# Designing an antibody Fv against a Paraeggerthella histidine kinase

The target is a histidine kinase from Paraeggerthella, possibly just one domain of it: MALDNTELAKSGIDYVEAMERFGNNEDLYLRLAVKFLDDPHFSELQKAMDREDIEGSQREAHSLKGVAGNLSFKDLYRAACKMNEVLNASDMDAAWELMPDTQDAYDRVCDALRKIS

The starting Fv, with heavy (HC) and light (LC) chains each numbered sequentially: VH: DVQLQESGPSLVKPSQTLSLTCSVTGDSITRQGWSWIRKFPGNRLEYMGFVGTDGDTDYNPSLKSRISITRDTSKNQYYLDLNSVTTEDTATYYCANTRLRYWGQGTLVTVSA VL: DIVLTQSPATLSVTPGNSVSLSCRASQSISILLHWYQQKSHESPRLLIKYINKLDSGIPSRFSGSGSGTDFTLSINSVETEDFGMYFCQQGYGDLVTFGGGTKLEIK

Every structure and binding outcome here is a computed prediction, and nothing has been measured.

## The CDR3 loops

LC p.Asp94Asn leaves the Fv an equally good binder, according to the prediction. This CDR-L3 position makes no consistent contact with the target as either acid or amide, so removing its charge has little to disturb. The starting design stays.

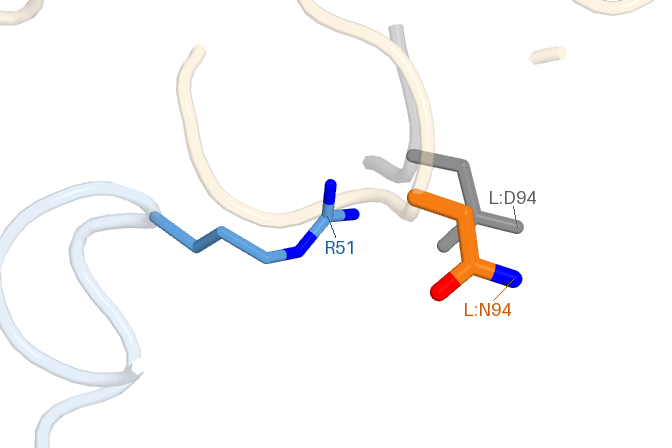
LC p.Asp94Asn near target Arg51, with the old side chain in gray, the new one in orange and the target in blue. Here and below, any dashes link polar atoms that lie close in one sampled model; the description keeps to bonds found in a majority of the models.

The HC p.Arg99Tyr change seems to hurt predicted binding badly. Arg99, in CDR-H3, lies against target Trp96, and arginine's flat, positively charged tip generally suits an aromatic ring. With tyrosine, the Fv has no reliable modelled position on the target, so there are no new contacts to explain the loss. Arg99 is kept.

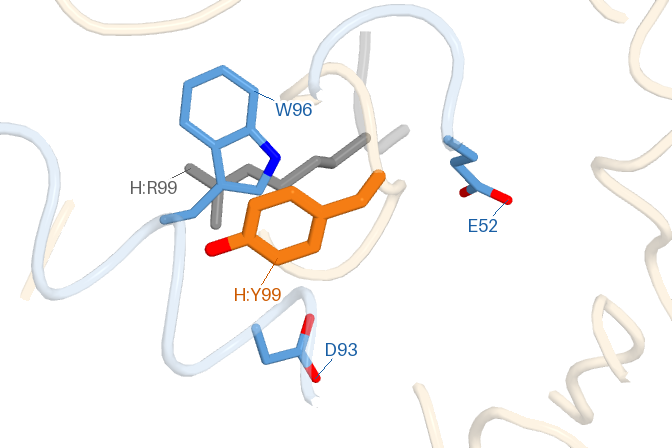
HC p.Arg99Tyr with target Glu52, Asp93 and Trp96.

## The heavy chain along target Ser43 to Arg51

With HC p.Asp54Glu, affinity for the target is predicted to increase. In CDR-H2, Asp54 touches target Lys47 and forms a salt bridge with it. Glutamate, one carbon longer, gives up that bridge but lies along target Ser43, Gln46 and Lys47.

HC Asp56 also switches its salt bridge from target Lys47 to Arg51, coming close to the like-charged Asp50, while HC Thr98 gains contact with that same aspartate. The broader fit along the helix plausibly accounts for the gain. This variant becomes the best design so far.

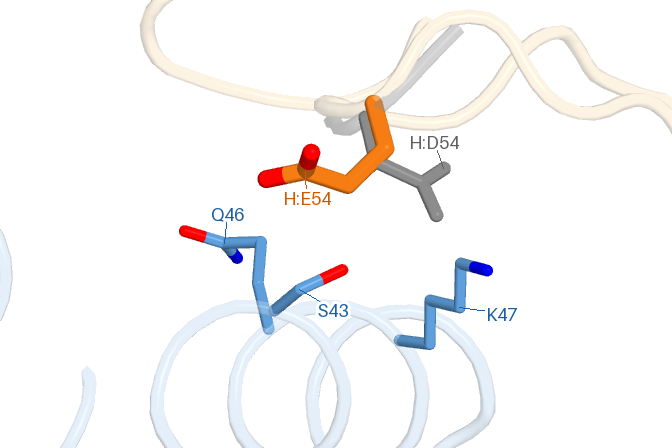
HC p.Asp54Glu with target Ser43, Gln46 and Lys47.

HC p.Thr98Arg leaves a much weaker predicted binder. Thr98, in CDR-H3, rests against target Asp50, which might look like a natural partner for a positive charge. Arginine does touch it, but hydrogen-bonds to its backbone and forms no salt bridge. Meanwhile HC Thr53 loses its hydrogen bonds to Asp50, and HC Phe50 loses contact with it.

The long side chain appears to unsettle this cluster, and new contacts from HC Arg31 to target Gln103 and Asp107 do not compensate. Thr98 stays.

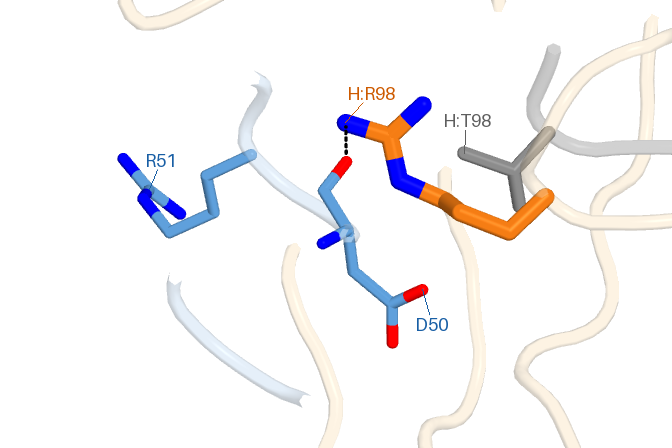
HC p.Thr98Arg with target Asp50 and Arg51.

Together, HC p.Gly52Glu and LC p.His34Lys seem to hurt predicted binding severely. HC Gly52 only grazes target Asp50, whereas the new glutamate leans on target Lys47. In CDR-L1, lysine turns the histidine's hydrogen bond with target Glu52 into a salt bridge.

Again HC Phe50 and Thr53 lose their hold on Asp50, although the backbone of HC Gly33 picks up a hydrogen bond to it. An acid may fit poorly where glycine sat so near an aspartate, but the two replacements cannot be judged separately. Neither is kept.

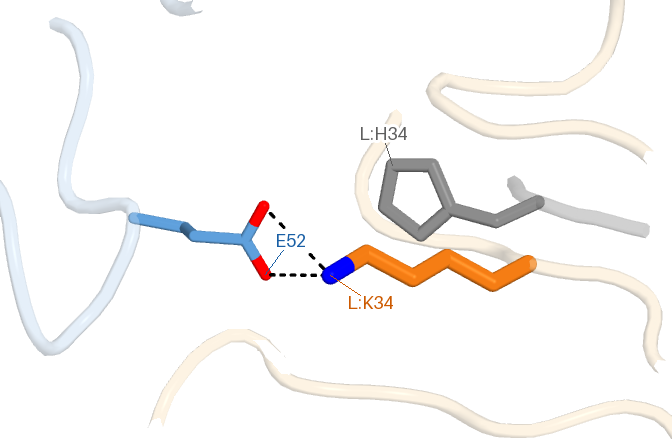
LC p.His34Lys with target Glu52.

With HC p.Asp58Gln, predicted affinity stays about where it is. Asp58, in CDR-H2, forms a salt bridge with target Arg51, which the neutral glutamine only brushes. HC Phe50 also loses contact with target Asp50. Neither interaction looks essential here, perhaps because HC Asp56 still offers Arg51 a negative partner. With nothing gained, Asp58 remains.

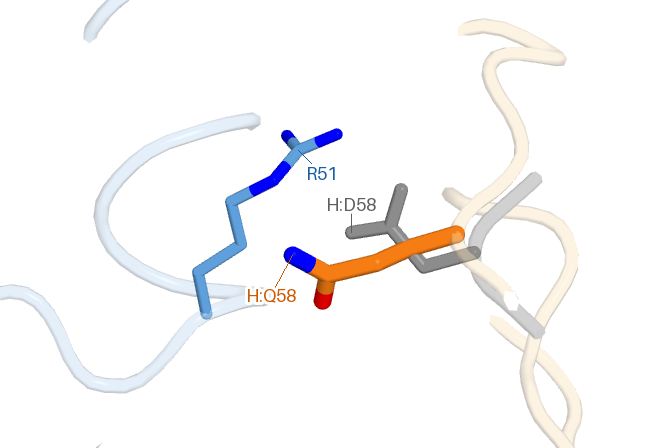
HC p.Asp58Gln with target Arg51.

HC p.Asp56Phe leaves the Fv a far weaker binder in the prediction. Asp56 rests on target Lys47 and pairs with Arg51, though it sits close to the negative Asp50. Phenylalanine would remove that repulsion, but it also removes the salt bridge and puts a large hydrophobic ring among charged residues. That mismatch is only a possible cause, since the variant yields no trustworthy arrangement to inspect. Asp56 stays.

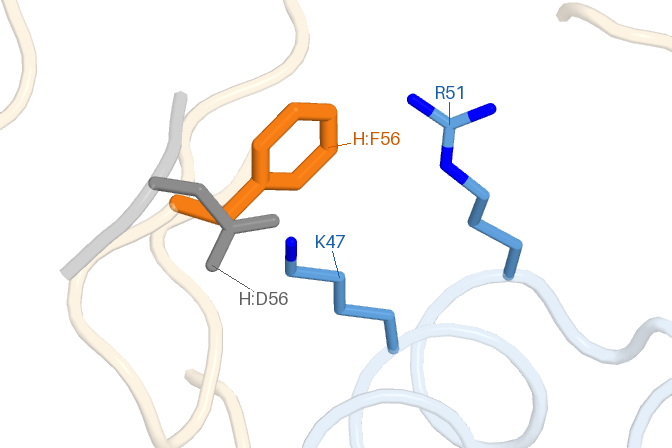
HC p.Asp56Phe with target Lys47 and Arg51.

The HC p.Thr53Ile change seems to hurt predicted binding. In the best design so far, this CDR-H2 threonine hydrogen-bonds to target Gln46 and Asp50, and its backbone also bonds to Asp50. Isoleucine is similarly branched but has no hydroxyl, and it merely rests against target Gln46 and Lys47.

The neighbors shift too: HC Phe50, Glu54 and Asp56 each lose contact with part of the helix, while HC Arg31 and Glu54 find new polar partners. Hydrophobic contact appears to be a poor substitute for threonine's hydrogen bonds, so Thr53 is retained.

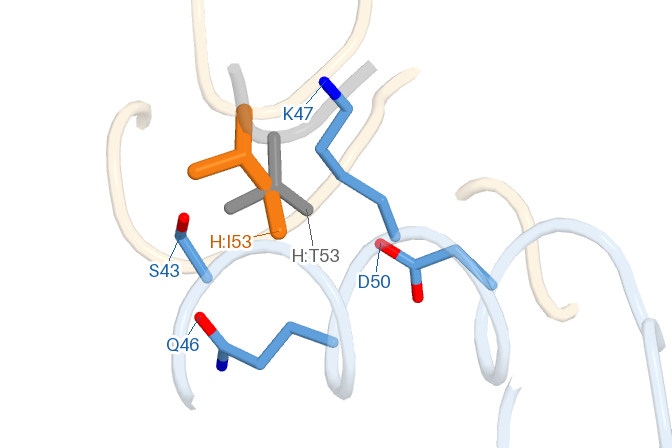
HC p.Thr53Ile with target Ser43, Gln46, Lys47 and Asp50, with the old binder laid onto the new pose.

With HC p.Thr53Lys and LC p.Ser30Ile together, affinity is expected to fall sharply. Lysine still touches target Gln46, but it reaches out to hydrogen-bond with target Gln103, and the bonds to Asp50 disappear. HC Phe50, Glu54 and Asp56 lose the same contacts as with isoleucine at position 53.

LC position 30, in CDR-L1, has no lasting contact with the target before or after. That points toward the lysine as the cause, though the pair cannot establish it. Both replacements are dropped.

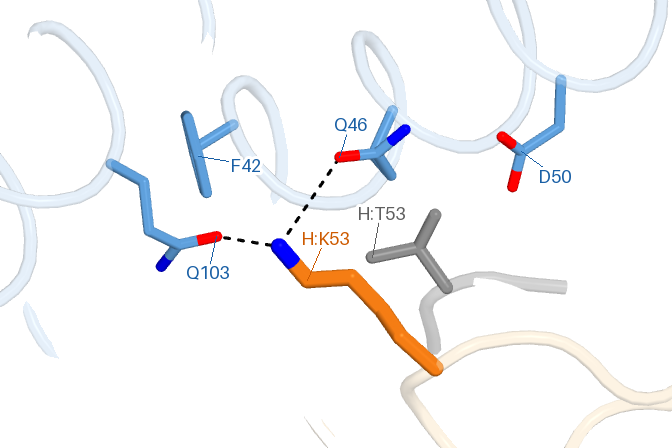
HC p.Thr53Lys with target Phe42, Gln46, Asp50 and Gln103.

HC p.Phe50Trp leaves a much poorer predicted binder. Phe50, in CDR-H2, lies across target Asp50 and Arg51. Tryptophan preserves the aromatic character with a larger ring system, which may be too much for the space. No dependable complex emerges for this variant, so the contacts cannot confirm that. Phe50 stays.

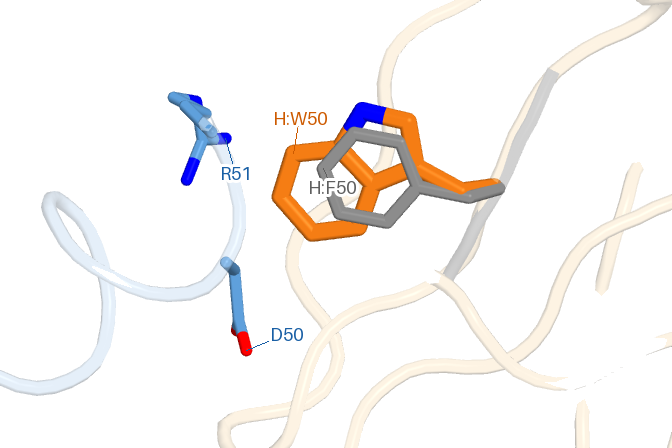
HC p.Phe50Trp with target Asp50 and Arg51, with the variant laid onto the earlier design's pose.

## CDR-L1, CDR-L3 and CDR-H1

The combined LC p.Leu32Ile and LC p.Gly91Ser change seems to help predicted binding. In CDR-L1, isoleucine keeps leucine's contacts with target Glu52 and Ile54. In CDR-L3, Gly91 hardly reaches target Arg51 and Glu52, whereas serine settles against Glu52 and hydrogen-bonds to it. LC Tyr50 also fits more closely against that glutamate.

A small hydroxyl donor suits a carboxylate, making serine the more visible explanation, but the credit belongs to the pair. Both are carried forward in the new best design so far.

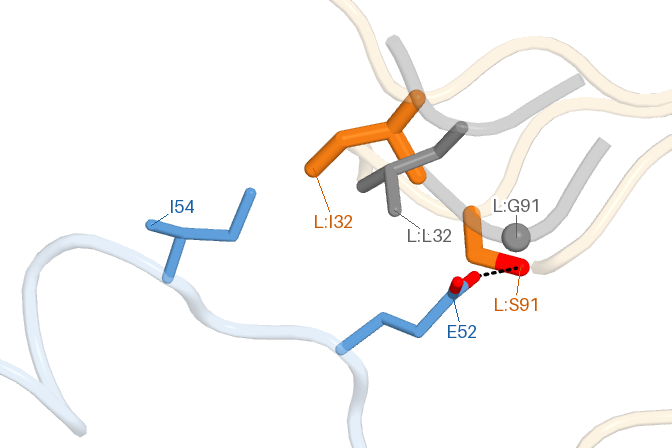
LC p.Leu32Ile and LC p.Gly91Ser with target Glu52 and Ile54.

With HC p.Arg31Tyr, affinity will probably drop a long way, the prediction suggests. In the best design so far, this CDR-H1 arginine only skims target Trp96 and Pro100, while tyrosine rests against target Gln103. Elsewhere, HC Thr53 loses its side-chain hydrogen bond to target Asp50, and HC Asp56 loses its salt bridge with target Arg51.

The local contacts do not explain so large a fall. The ring may shift the heavy chain, or the positive charge may matter near target Asp104 and Asp107, which Arg31 reaches in some other models. Arg31 is kept.

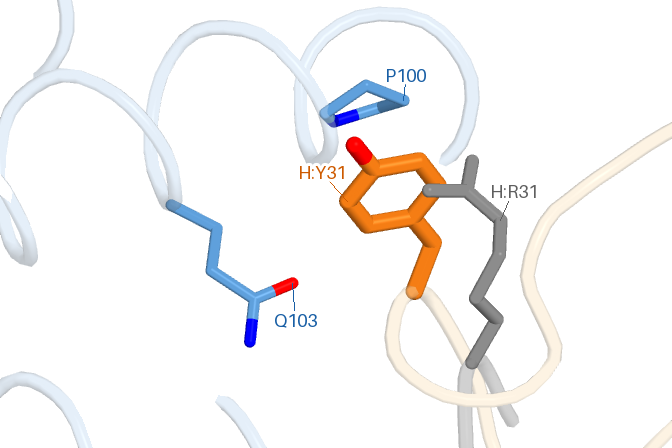
HC p.Arg31Tyr with target Pro100 and Gln103.

LC p.Ser91Lys leaves a far weaker predicted binder. Serine hydrogen-bonds directly to target Glu52. Lysine touches Arg51 and Glu52 but forms no salt bridge with the glutamate, bonding to the backbone of Arg51 instead. HC Glu54 and Asp56 also lose contact with target Gln46 and Lys47, respectively. Lysine seems too long to use the acid beside it, and Ser91 stays.

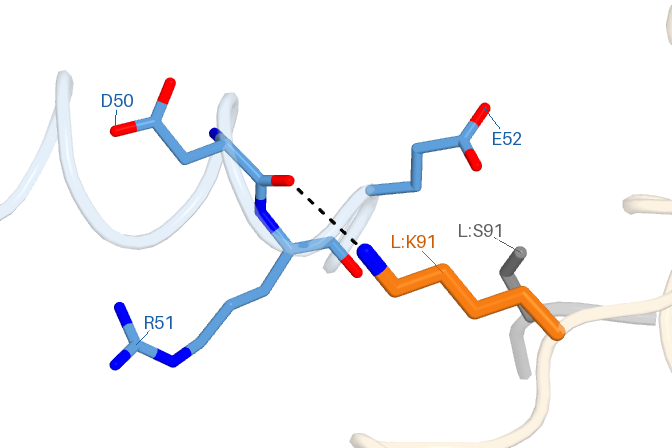
LC p.Ser91Lys with target Asp50, Arg51 and Glu52.

Pairing LC p.Ser91Lys with LC p.Asp94Asn seems to hurt predicted binding relative to the best design so far. Lysine again touches target Arg51 and Glu52 without replacing serine's hydrogen bond to the glutamate, this time bonding to the backbone of target Asp50. HC Arg31 gains a salt bridge with target Asp104.

The loss is milder than with lysine alone, but position 94 has no regular contact with the target, so why asparagine would soften it is unclear. Neither replacement is adopted.

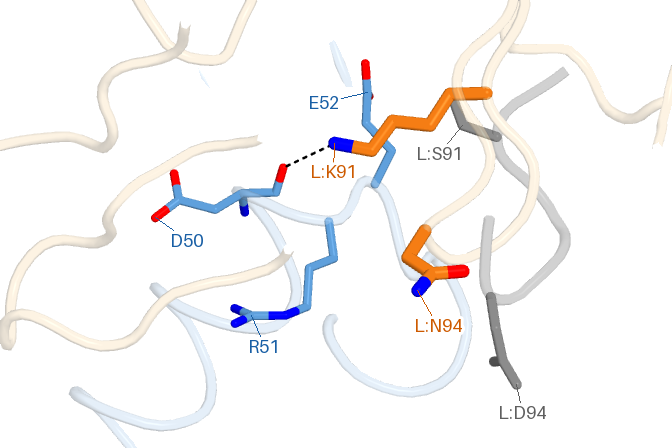
LC p.Ser91Lys and LC p.Asp94Asn with target Asp50, Arg51 and Glu52.

## Around target Asp50 and Arg51

With HC p.Thr98Arg and LC p.Ile32Leu, predicted affinity decreases steeply. Thr98 now hydrogen-bonds to the backbone of target Asp50, and arginine does the same while pressing against the residue. HC Phe50 loses contact with target Asp50 and Arg51, and HC Thr53 loses its backbone bond to Asp50. New salt bridges from HC Arg31 to target Asp104 and Asp107 do not rescue the variant.

The restored LC Leu32 touches target Glu52 but misses Ile54. Since the arginine was already very costly alone, this says little about leucine versus isoleucine. Both replacements are discarded.

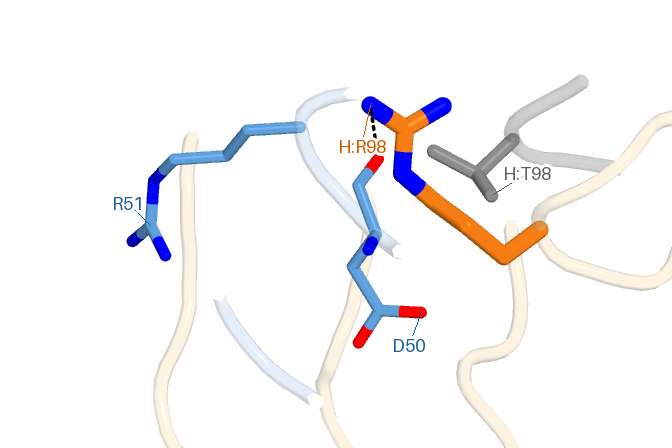
HC p.Thr98Arg with target Asp50 and Arg51.

HC p.Phe50Trp, now made alongside LC Ile32 and Ser91, again leaves a much weaker predicted binder. This time there is a complex to read. Phenylalanine touches both target Asp50 and Arg51, but tryptophan keeps only Arg51. HC Thr53 loses its hydrogen bonds to Asp50, and HC Glu54 trades contact with target Gln46 for a salt bridge with Lys47. The larger ring appears to dislodge CDR-H2 from Asp50, so Phe50 remains.

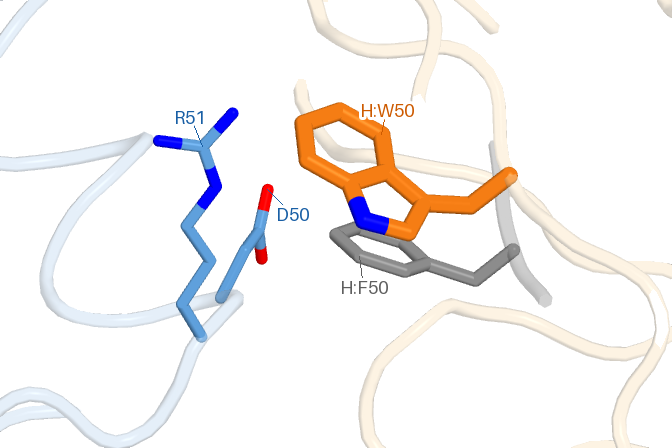
HC p.Phe50Trp with target Asp50 and Arg51.

The LC p.Asp94Asn change, made alone on the best design so far, seems to do nothing to predicted binding. As in the starting design, neither side chain engages the target consistently. Asp94 is left in place.

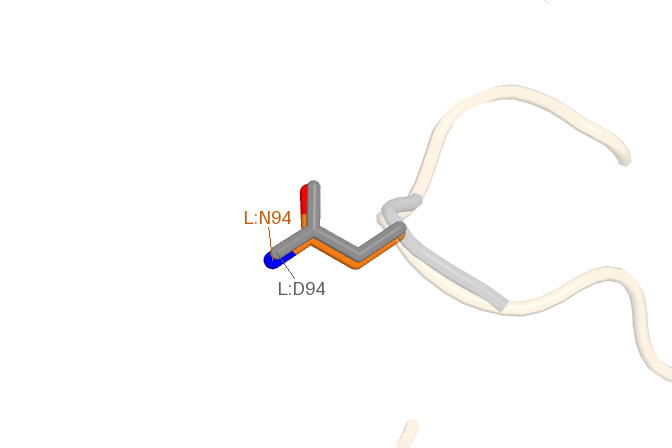
LC p.Asp94Asn, with no target residue close enough to be drawn.

With HC p.Thr98Val, affinity for the target is expected to rise. Valine has nearly the shape of threonine, with a methyl in place of the hydroxyl. It gives up the hydrogen bond to the backbone of target Asp50 and simply nestles against that residue, while HC Phe50 and Thr53 keep their own contacts with it. Read alongside the arginine variants, this suggests that compact fit matters more here than hydrogen bonding. Val98 is kept.

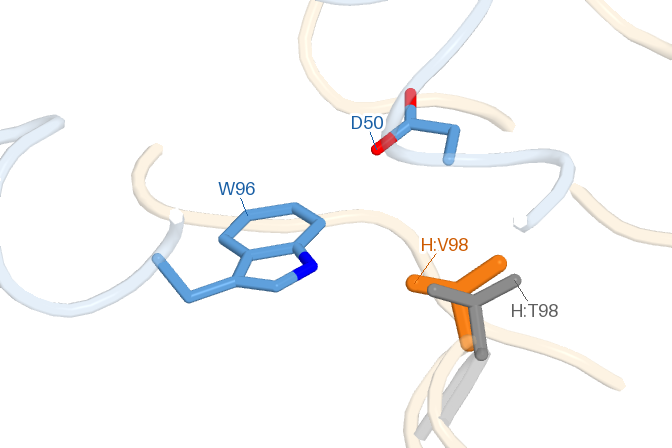
HC p.Thr98Val with target Asp50 and Trp96.

## The interface as a whole

The best design overall carries HC p.Asp54Glu, HC p.Thr98Val, LC p.Leu32Ile and LC p.Gly91Ser. It is predicted to bind far better than the starting Fv, and its interface is modelled with confidence.

Its sequence is: VH: DVQLQESGPSLVKPSQTLSLTCSVTGDSITRQGWSWIRKFPGNRLEYMGFVGTEGDTDYNPSLKSRISITRDTSKNQYYLDLNSVTTEDTATYYCANVRLRYWGQGTLVTVSA VL: DIVLTQSPATLSVTPGNSVSLSCRASQSISIILHWYQQKSHESPRLLIKYINKLDSGIPSRFSGSGSGTDFTLSINSVETEDFGMYFCQQSYGDLVTFGGGTKLEIK

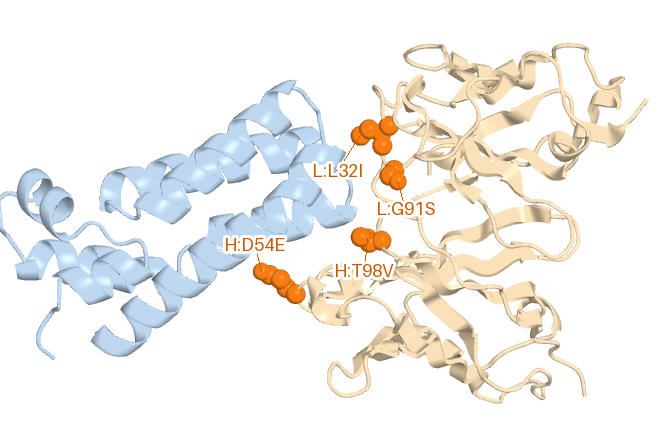
The whole final complex, with the target in pale blue, the binder in pale orange and the side chains that differ from the start as orange spheres.

The predictions favor a close, uncrowded fit around target Asp50: a hydrogen-bonding threonine at HC 53, phenylalanine rather than tryptophan at HC 50, and a compact valine at HC 98. Every variant seen to lose hydrogen bonding between HC Thr53 and Asp50 fares worse. Along the same helix, they favor the reach of glutamate at HC 54, toward target Ser43 and Gln46, and aspartate over phenylalanine at HC 56, beside target Lys47. The salt bridge from HC Asp58 to target Arg51 appears dispensable.

At target Glu52, the favored design offers hydrogen bonds from LC His34, Tyr50 and the small Ser91, with LC Ile31 and Ile32 covering the neighboring target Ile54. LC Tyr50 also touches target Met92, LC Lys49 pairs with target Asp93, and HC Gln32 and Arg99 lie against target Trp96. LC 94 takes aspartate or asparagine about equally well.

The predictions argue against tyrosine in place of HC Arg31 or Arg99, and against long, positive side chains at HC 98 or LC 91, however inviting the nearby acids look. On this target, they favor small adjustments in length and shape that leave the hydrogen bonds of HC Thr53 intact.